# Reading a nanobody interface against a STAS domain

Our target is a STAS domain-containing protein from a Calditrichota bacterium, possibly one domain of it: MEFSYHQTGEVVQVKICGEVGQENIPELMKQMRLLLTKDFREVVFDLTEVPGITSAMIGKFLMFYKNTAARGIRMRIKGVNKGIYGYFQTLRINELFPVEP

Our starting binder is this nanobody: QVQLVESGGGLVQAGGSLRLSCAASGSVSDIFFTGWYRQAPGKERELVAAIFPEDGETYYADSVKGRFTISRDNAKNTVYLQMNSLKPEDTAVYYCAARLNTERGPYWGQGTQVTVSS

The site on the target combines helical residues R33, L34, L36, T37, N67, A70 and R71 with loop residues E10, K38, D39, F40, R41 and I73. Numbering runs sequentially along each chain, without an antibody scheme. None of these binders has been made or tested; every structure and outcome is computed.

We compare each variant with the running best, initially the starting nanobody.

## 1. F32->N/F52->L/G105->T

Binder F32, in CDR1, rests on target L36, while F52, in CDR2, lies against target R33 and T37. G105, in CDR3, only grazes target D39. Changing all three is predicted to weaken binding greatly, and we keep the start.

No reliable pose emerges. Losing both aromatic rings may remove important packing, but we cannot separate the changes.

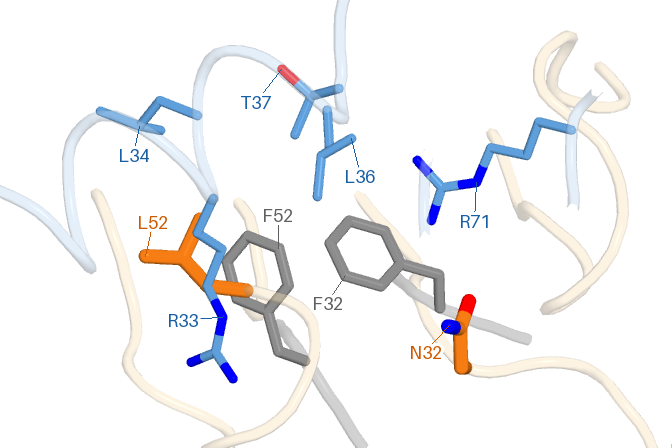
F52->L and F32->N, laid onto the earlier pose near target R33, L36 and T37, with old side chains gray, new ones orange and target residues blue. In every panel, a dashed line is a polar contact in that particular model; only those that persist from model to model count as bonds in the text.

## 2. G105->L

Now take G105 alone, with its marginal contact to target D39. With leucine here, predicted affinity is higher, and this becomes the running best.

L105 packs against D39, plausibly covering surface that glycine leaves bare. The gain comes even though binder R99 loses its contacts with target T37, and binder R104 its salt bridge to target E10.

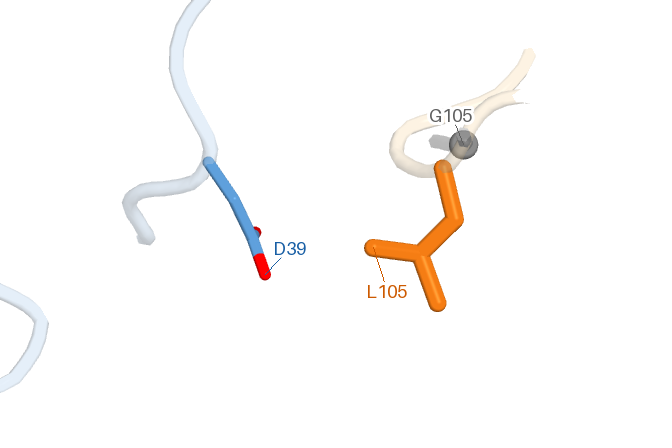
G105->L beside target D39.

## 3. Y59->R/T102->D/E103->Y

Y59, in CDR2, packs on target L34. In CDR3, T102 skims target A70 and R71, and E103 skims R71. The modelled interface deteriorates sharply, so we carry nothing forward.

There is no trustworthy pose to inspect. Arginine may be a poor partner for the hydrophobic L34, though either CDR3 change could also be responsible.

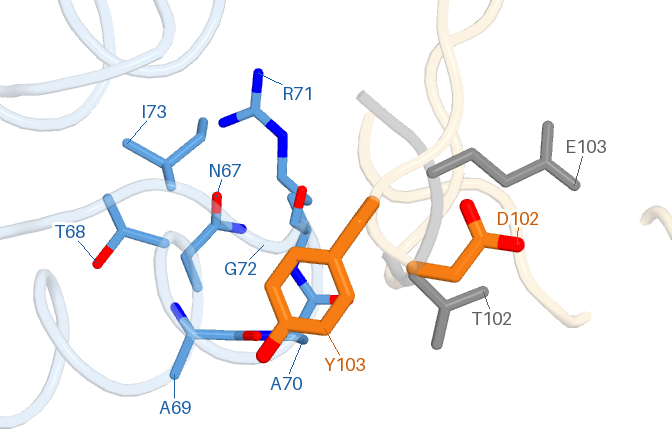
E103->Y and T102->D, laid onto the earlier pose near target N67, A70, R71 and I73.

## 4. E103->D

Here we shorten binder E103, at the fringe of target R71, while keeping its charge. Predicted affinity is essentially unchanged, and glutamate stays.

D103 hydrogen-bonds to R71 through its backbone. That requires no particular side chain, which may be why length matters little.

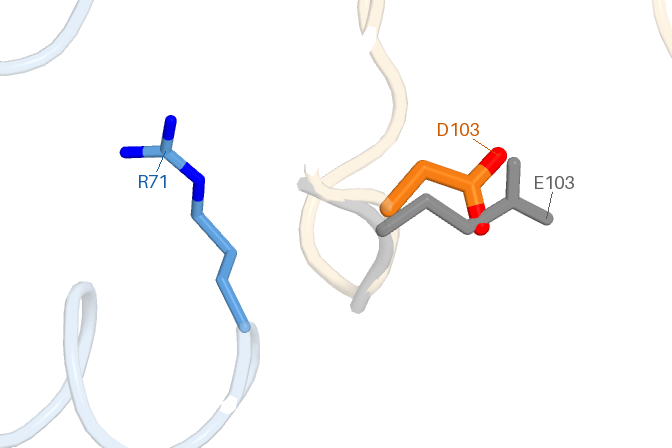
E103->D beside target R71.

## 5. E57->D/R99->K/P106->T

In the running best, CDR2's E57 hardly reaches target R33. CDR3's R99 hydrogen-bonds to the backbone of target L36 and lies against the similarly charged target R71, while P106 has no lasting contact. This combination is predicted to strengthen binding greatly, and we adopt it whole.

D57 forms a salt bridge with R33. K99 hydrogen-bonds to the target backbone at L36, T37 and K38, packs on T37 and pairs with D39. T106 hydrogen-bonds to D39 too, including through its own backbone, something proline cannot do as a donor. Binder R104 trades target D39 for E10.

Better matching of charges and hydrogen bonds is a likely explanation, but no single change can claim the credit.

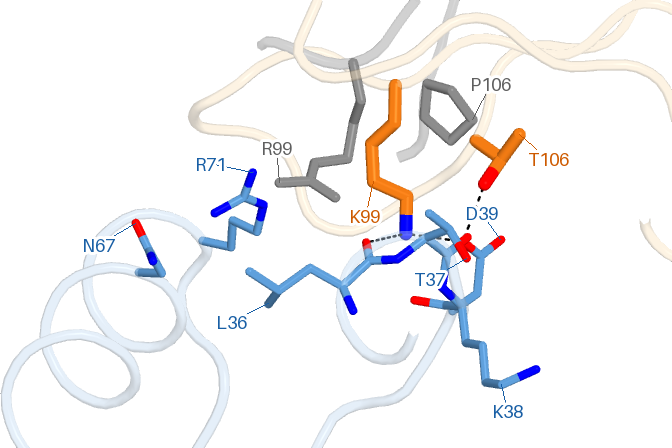
R99->K and P106->T among target L36, T37, K38, D39 and R71.

## 6. Y59->E/R104->P

Binder Y59 sits on target L34. Binder R104 pairs with target E10 and stretches across F40, R41 and I73. Predicted affinity is much lower for this variant, and the running best stands.

E59 keeps the L34 contact and gains a salt bridge to target K30. P104 still touches R41 and I73 but loses E10 and F40, and binder K99 loses its hydrogen bonds to L36 and T37. Proline may distort CDR3, although the glutamate could share the blame.

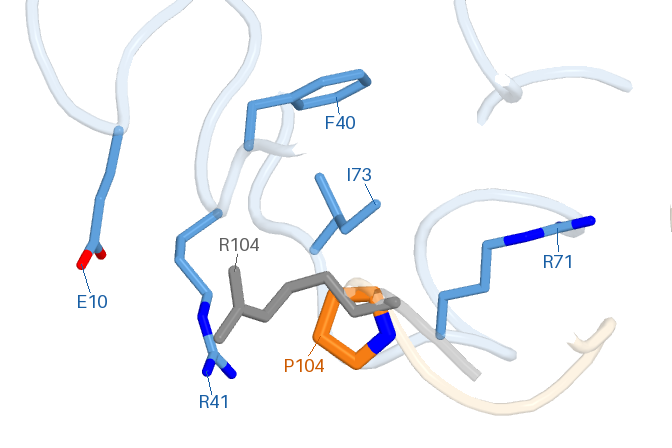
R104->P near target E10, F40, R41 and I73.

## 7. F32->E

The ring of binder F32 currently packs on target R33 and L36. Substituting glutamate is predicted to weaken binding severely, so phenylalanine stays.

E32 leaves both partners and merely brushes target R71, while binder K99 and N101 lose hydrogen bonds. Despite the nearby arginines, this position seems to need hydrophobic bulk against L36 more than a negative charge.

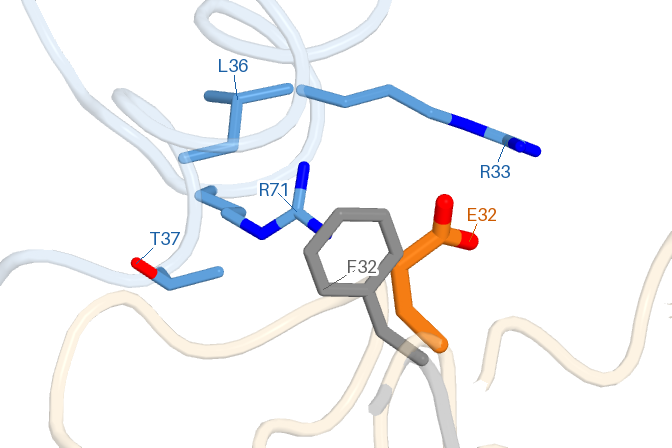
F32->E near target R33, L36, T37 and R71.

## 8. N101->W/T102->K

In CDR3, N101 hydrogen-bonds through its backbone to target R71, and T102 lightly touches target A70 and R71. The modelled interface improves, and both changes enter the running best.

W101 keeps the backbone bond and adds packing on target N67, while K102 remains peripheral. Binder F32 gains contact with target T37, and binder K99 exchanges its hydrogen bonds to L36 and T37 for packing on L36. The large indole surface looks the likelier contributor, though the two changes arrive together.

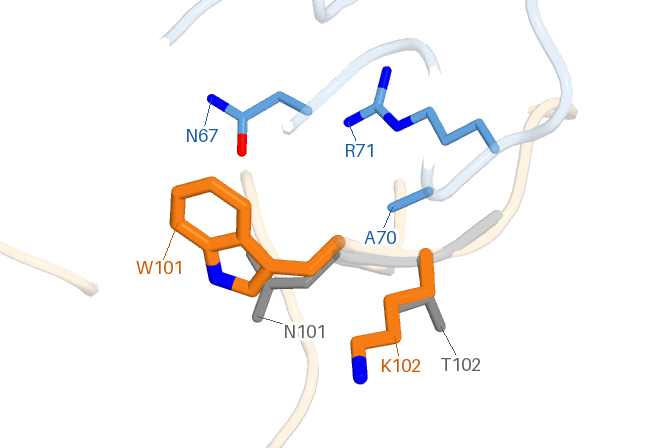
N101->W and T102->K near target N67, A70 and R71.

## 9. F33->Y/K102->T

Binder F33, in CDR1, packs on target T37, and K102 sits at the edge of target A70 and R71. Predicted affinity holds about level, and we keep the running best.

Y33 packs on T37 as before, and T102 is just as peripheral as lysine. Apparently the extra hydroxyl is tolerated. Since threonine returns at no evident cost, tryptophan probably explains the previous gain.

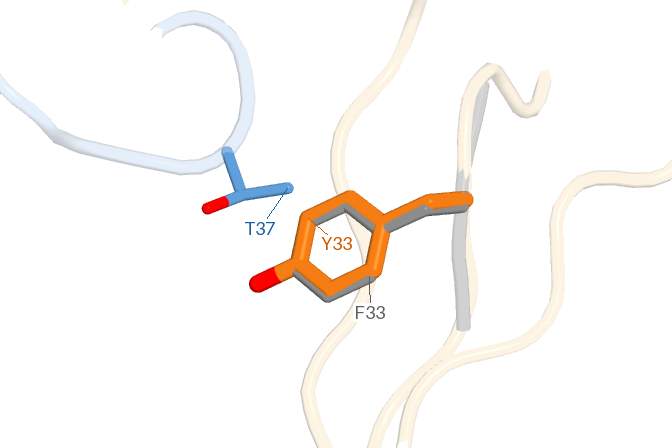
F33->Y beside target T37.

## 10. D55->Y

Binder D55, in CDR2, makes a salt bridge with target R33. With tyrosine in its place, predicted affinity is lower, and we retain aspartate.

Y55 packs on R33, but the charge pair is gone, as is the neighboring bridge from binder E54. An aromatic contact seems an inadequate substitute for acids gathered around this arginine.

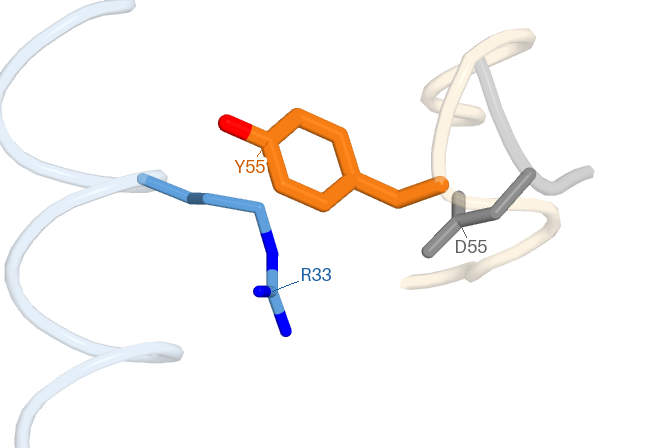
D55->Y beside target R33.

## 11. D57->N/Y59->W/R104->G

Binder D57 pairs with target R33, Y59 covers target L34, and R104 links target E10 with the F40, R41 and I73 patch. The modelled interface deteriorates drastically, leaving the running best in place.

No dependable pose is found. Removing salt bridges from both CDR2 and CDR3 could explain that, but the individual costs are unknown.

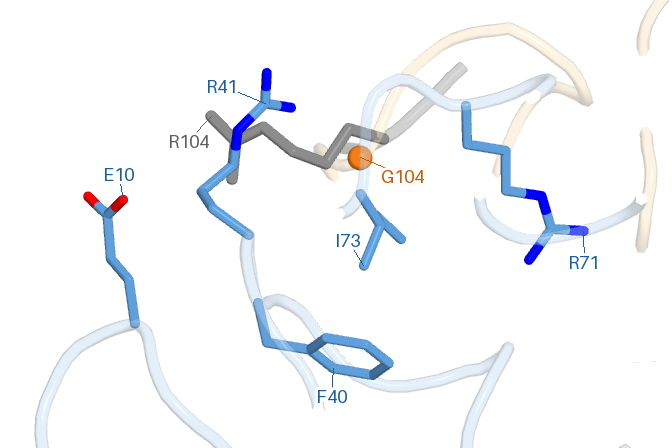
R104->G with target E10, F40, R41 and I73.

## 12. F52->L/L105->F

Binder F52 packs on target R33 and T37, and L105 on target D39. Exchanging their side chains is predicted to weaken binding substantially, and neither change is kept.

L52 touches target K30, R33 and L34 but misses T37. F105 scarcely meets D39, and binder D57 loses its bridge to R33. All these side chains are hydrophobic, so shape probably matters at one or both positions.

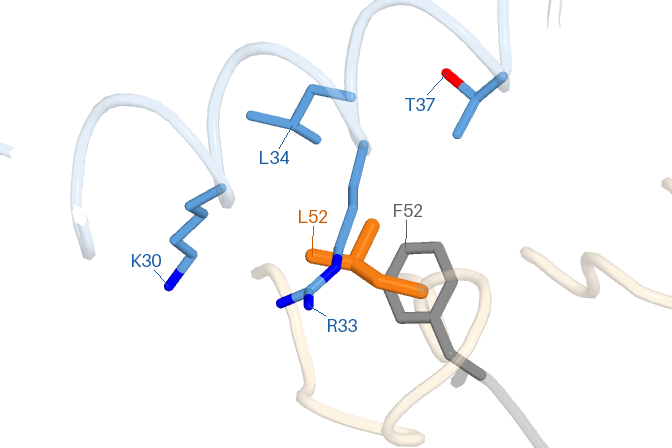
F52->L among target K30, R33, L34 and T37.

## 13. D55->N/K102->R/R104->W

Binder D55 pairs with target R33, K102 grazes target A70 and R71, and R104 bridges to target E10 while lying over F40, R41 and I73. Predicted affinity falls a long way, so the running best is unchanged.

N55 barely reaches R33, and R102 has no steady partner. W104 abandons the arginine's patch for target L36 and R71. The lost charge pairs are plausible causes, though their effects are entangled.

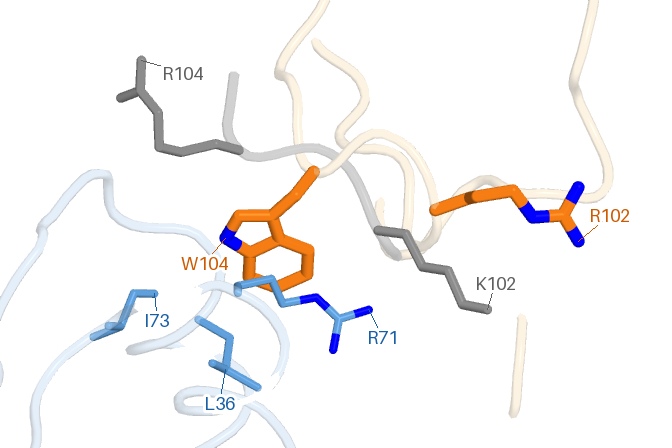
R104->W and K102->R near target L36, R71 and I73, with the old binder laid onto the new pose.

## 14. L100->N

Binder L100, in CDR3, makes only a glancing contact with target R71. Asparagine here is predicted to weaken binding greatly, and leucine remains.

N100 touches just as little, so its own contacts do not explain the result. Elsewhere, binder F32 loses target T37 and binder E54 loses target R33. Perhaps leucine supports the loop's shape from within the nanobody.

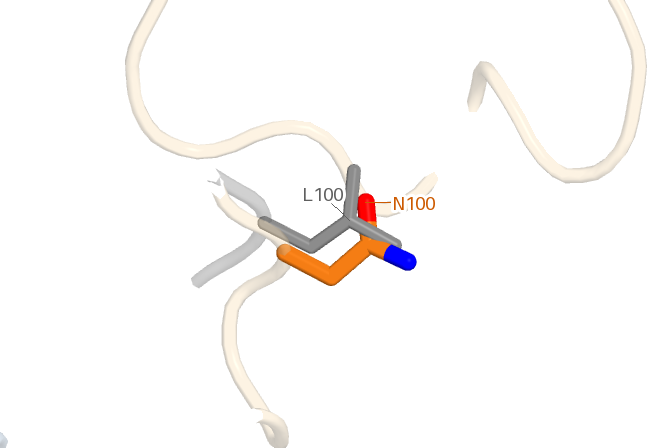
L100->N, with no target residue close enough to be drawn.

## 15. R104->D

Binder R104 pairs with target E10 and packs on F40, R41 and I73, which puts it near the like charge of R41. Reverse its charge, and the modelled interface deteriorates; we keep arginine.

D104 does form a salt bridge with R41. However, E10, F40 and I73 drop out of reach, and binder L105 comes off target D39. Arginine's length and pairing with E10 apparently outweigh the nearby repulsion.

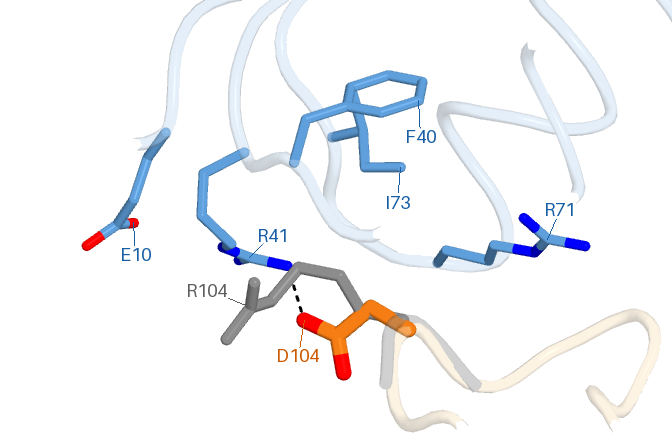
R104->D among target E10, F40, R41 and I73.

## 16. F33->K/F52->E

Binder F33 and F52 both lie against target T37, and F52 also meets target R33. With charged residues at both positions, predicted affinity is far lower, and we discard the variant.

The pose is too uncertain to read. Charges probably make poor replacements for the rings around T37, although we cannot say which costs more.

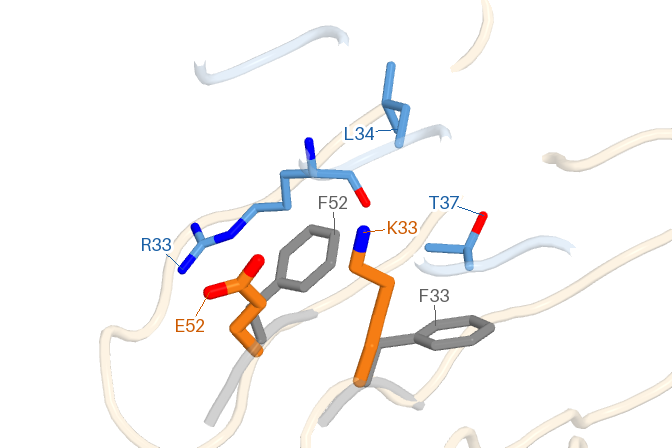
F52->E and F33->K, laid onto the earlier pose near target R33, L34 and T37.

## 17. D57->H/Y59->W

Binder D57 forms a salt bridge with target R33, and Y59 rests on target L34. These changes are predicted to weaken binding, and the running best stays.

H57 hydrogen-bonds to R33 and packs on it, while W59 covers L34 and reaches target K30. Yet neither position 57 nor binder E54 now makes a salt bridge to R33. The added packing may not repay that loss, though neither change is examined alone.

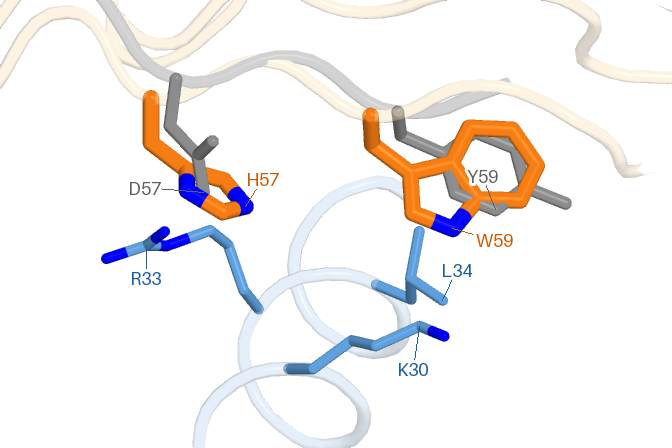
Y59->W and D57->H near target K30, R33 and L34.

## 18. F32->L/D55->L/D57->E

Binder F32 covers target L36 and T37, while D55 and D57 pair with target R33. The modelled interface deteriorates markedly, and we take none of these changes.

L32 keeps L36 but trades T37 for target R71. E57 preserves its salt bridge, whereas L55 only packs on R33, and binder E54 loses its bridge. The thinner acidic cluster is a likely contributor, and the missing ring may add to the cost.

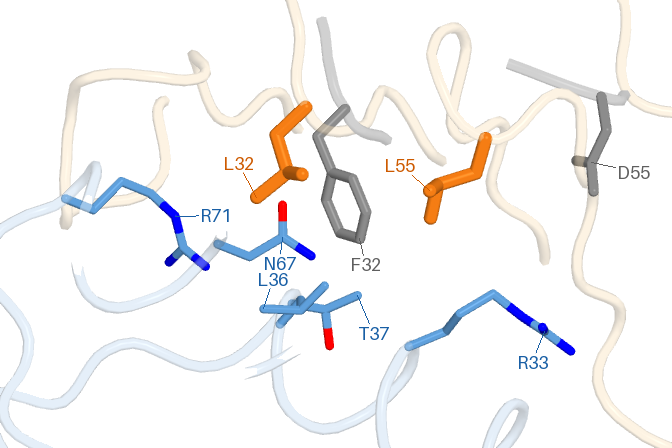
F32->L and D55->L near target R33, L36, T37 and R71.

## 19. D55->R

Here the salt bridge partner of target R33, binder D55, becomes an arginine itself. Predicted affinity is lower, so aspartate stays.

R55 finds no stable contact, and binder E54 again loses R33. Repulsion may contribute, but neutral tyrosine also falls short here, so the shared explanation is probably the missing negative charge.

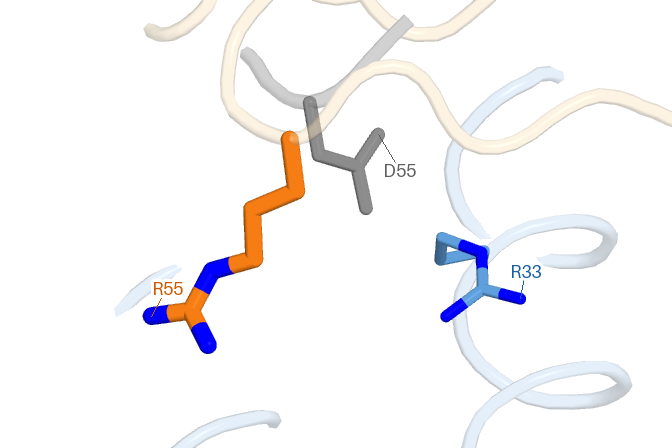
D55->R beside target R33.

## What this target wants

The overall best is variant 8, which carries E57->D/R99->K/N101->W/T102->K/G105->L/P106->T. Its interface is modelled with confidence, and its predicted affinity is far higher than that of the start.

Its sequence is: QVQLVESGGGLVQAGGSLRLSCAASGSVSDIFFTGWYRQAPGKERELVAAIFPEDGDTYYADSVKGRFTISRDNAKNTVYLQMNSLKPEDTAVYYCAAKLWKERLTYWGQGTQVTVSS

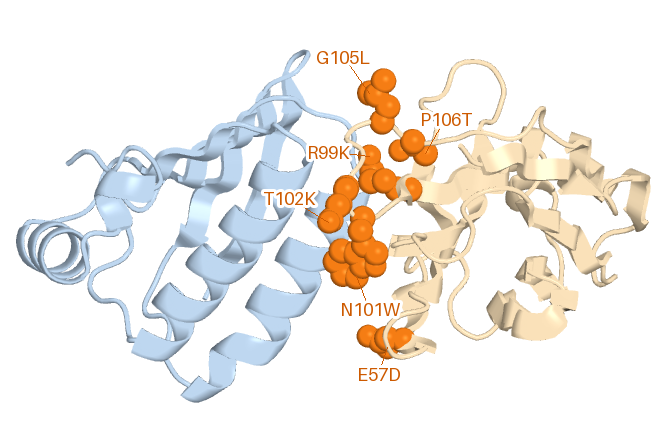
The whole final complex, target pale blue and binder pale orange, with side chains that differ from the start as orange spheres.

Around target R33, the predictions favor acids at binder positions 54, 55 and 57, with the clearest evidence for D55. Along target L34, L36 and T37, they favor aromatic packing from binder F32, F33, F52 and Y59. Tyrosine seems acceptable at 33, and only F32 is probed alone.

In CDR3, they favor lysine at 99 and a hydrogen-bonding threonine at 106 around target D39, a pair introduced together with D57, and leucine packing at 105. They also favor tryptophan at 101 against target N67, and the long, positive R104 reaching target E10 across F40, R41 and I73. Binder positions 102 and 103 tolerate at least modest changes.

The predictions argue against removing the acid at 55, putting charges in place of the contacting rings, and shortening R104 or reversing its charge. They also argue against a polar replacement for L100, which matters in the model even though it hardly touches the target.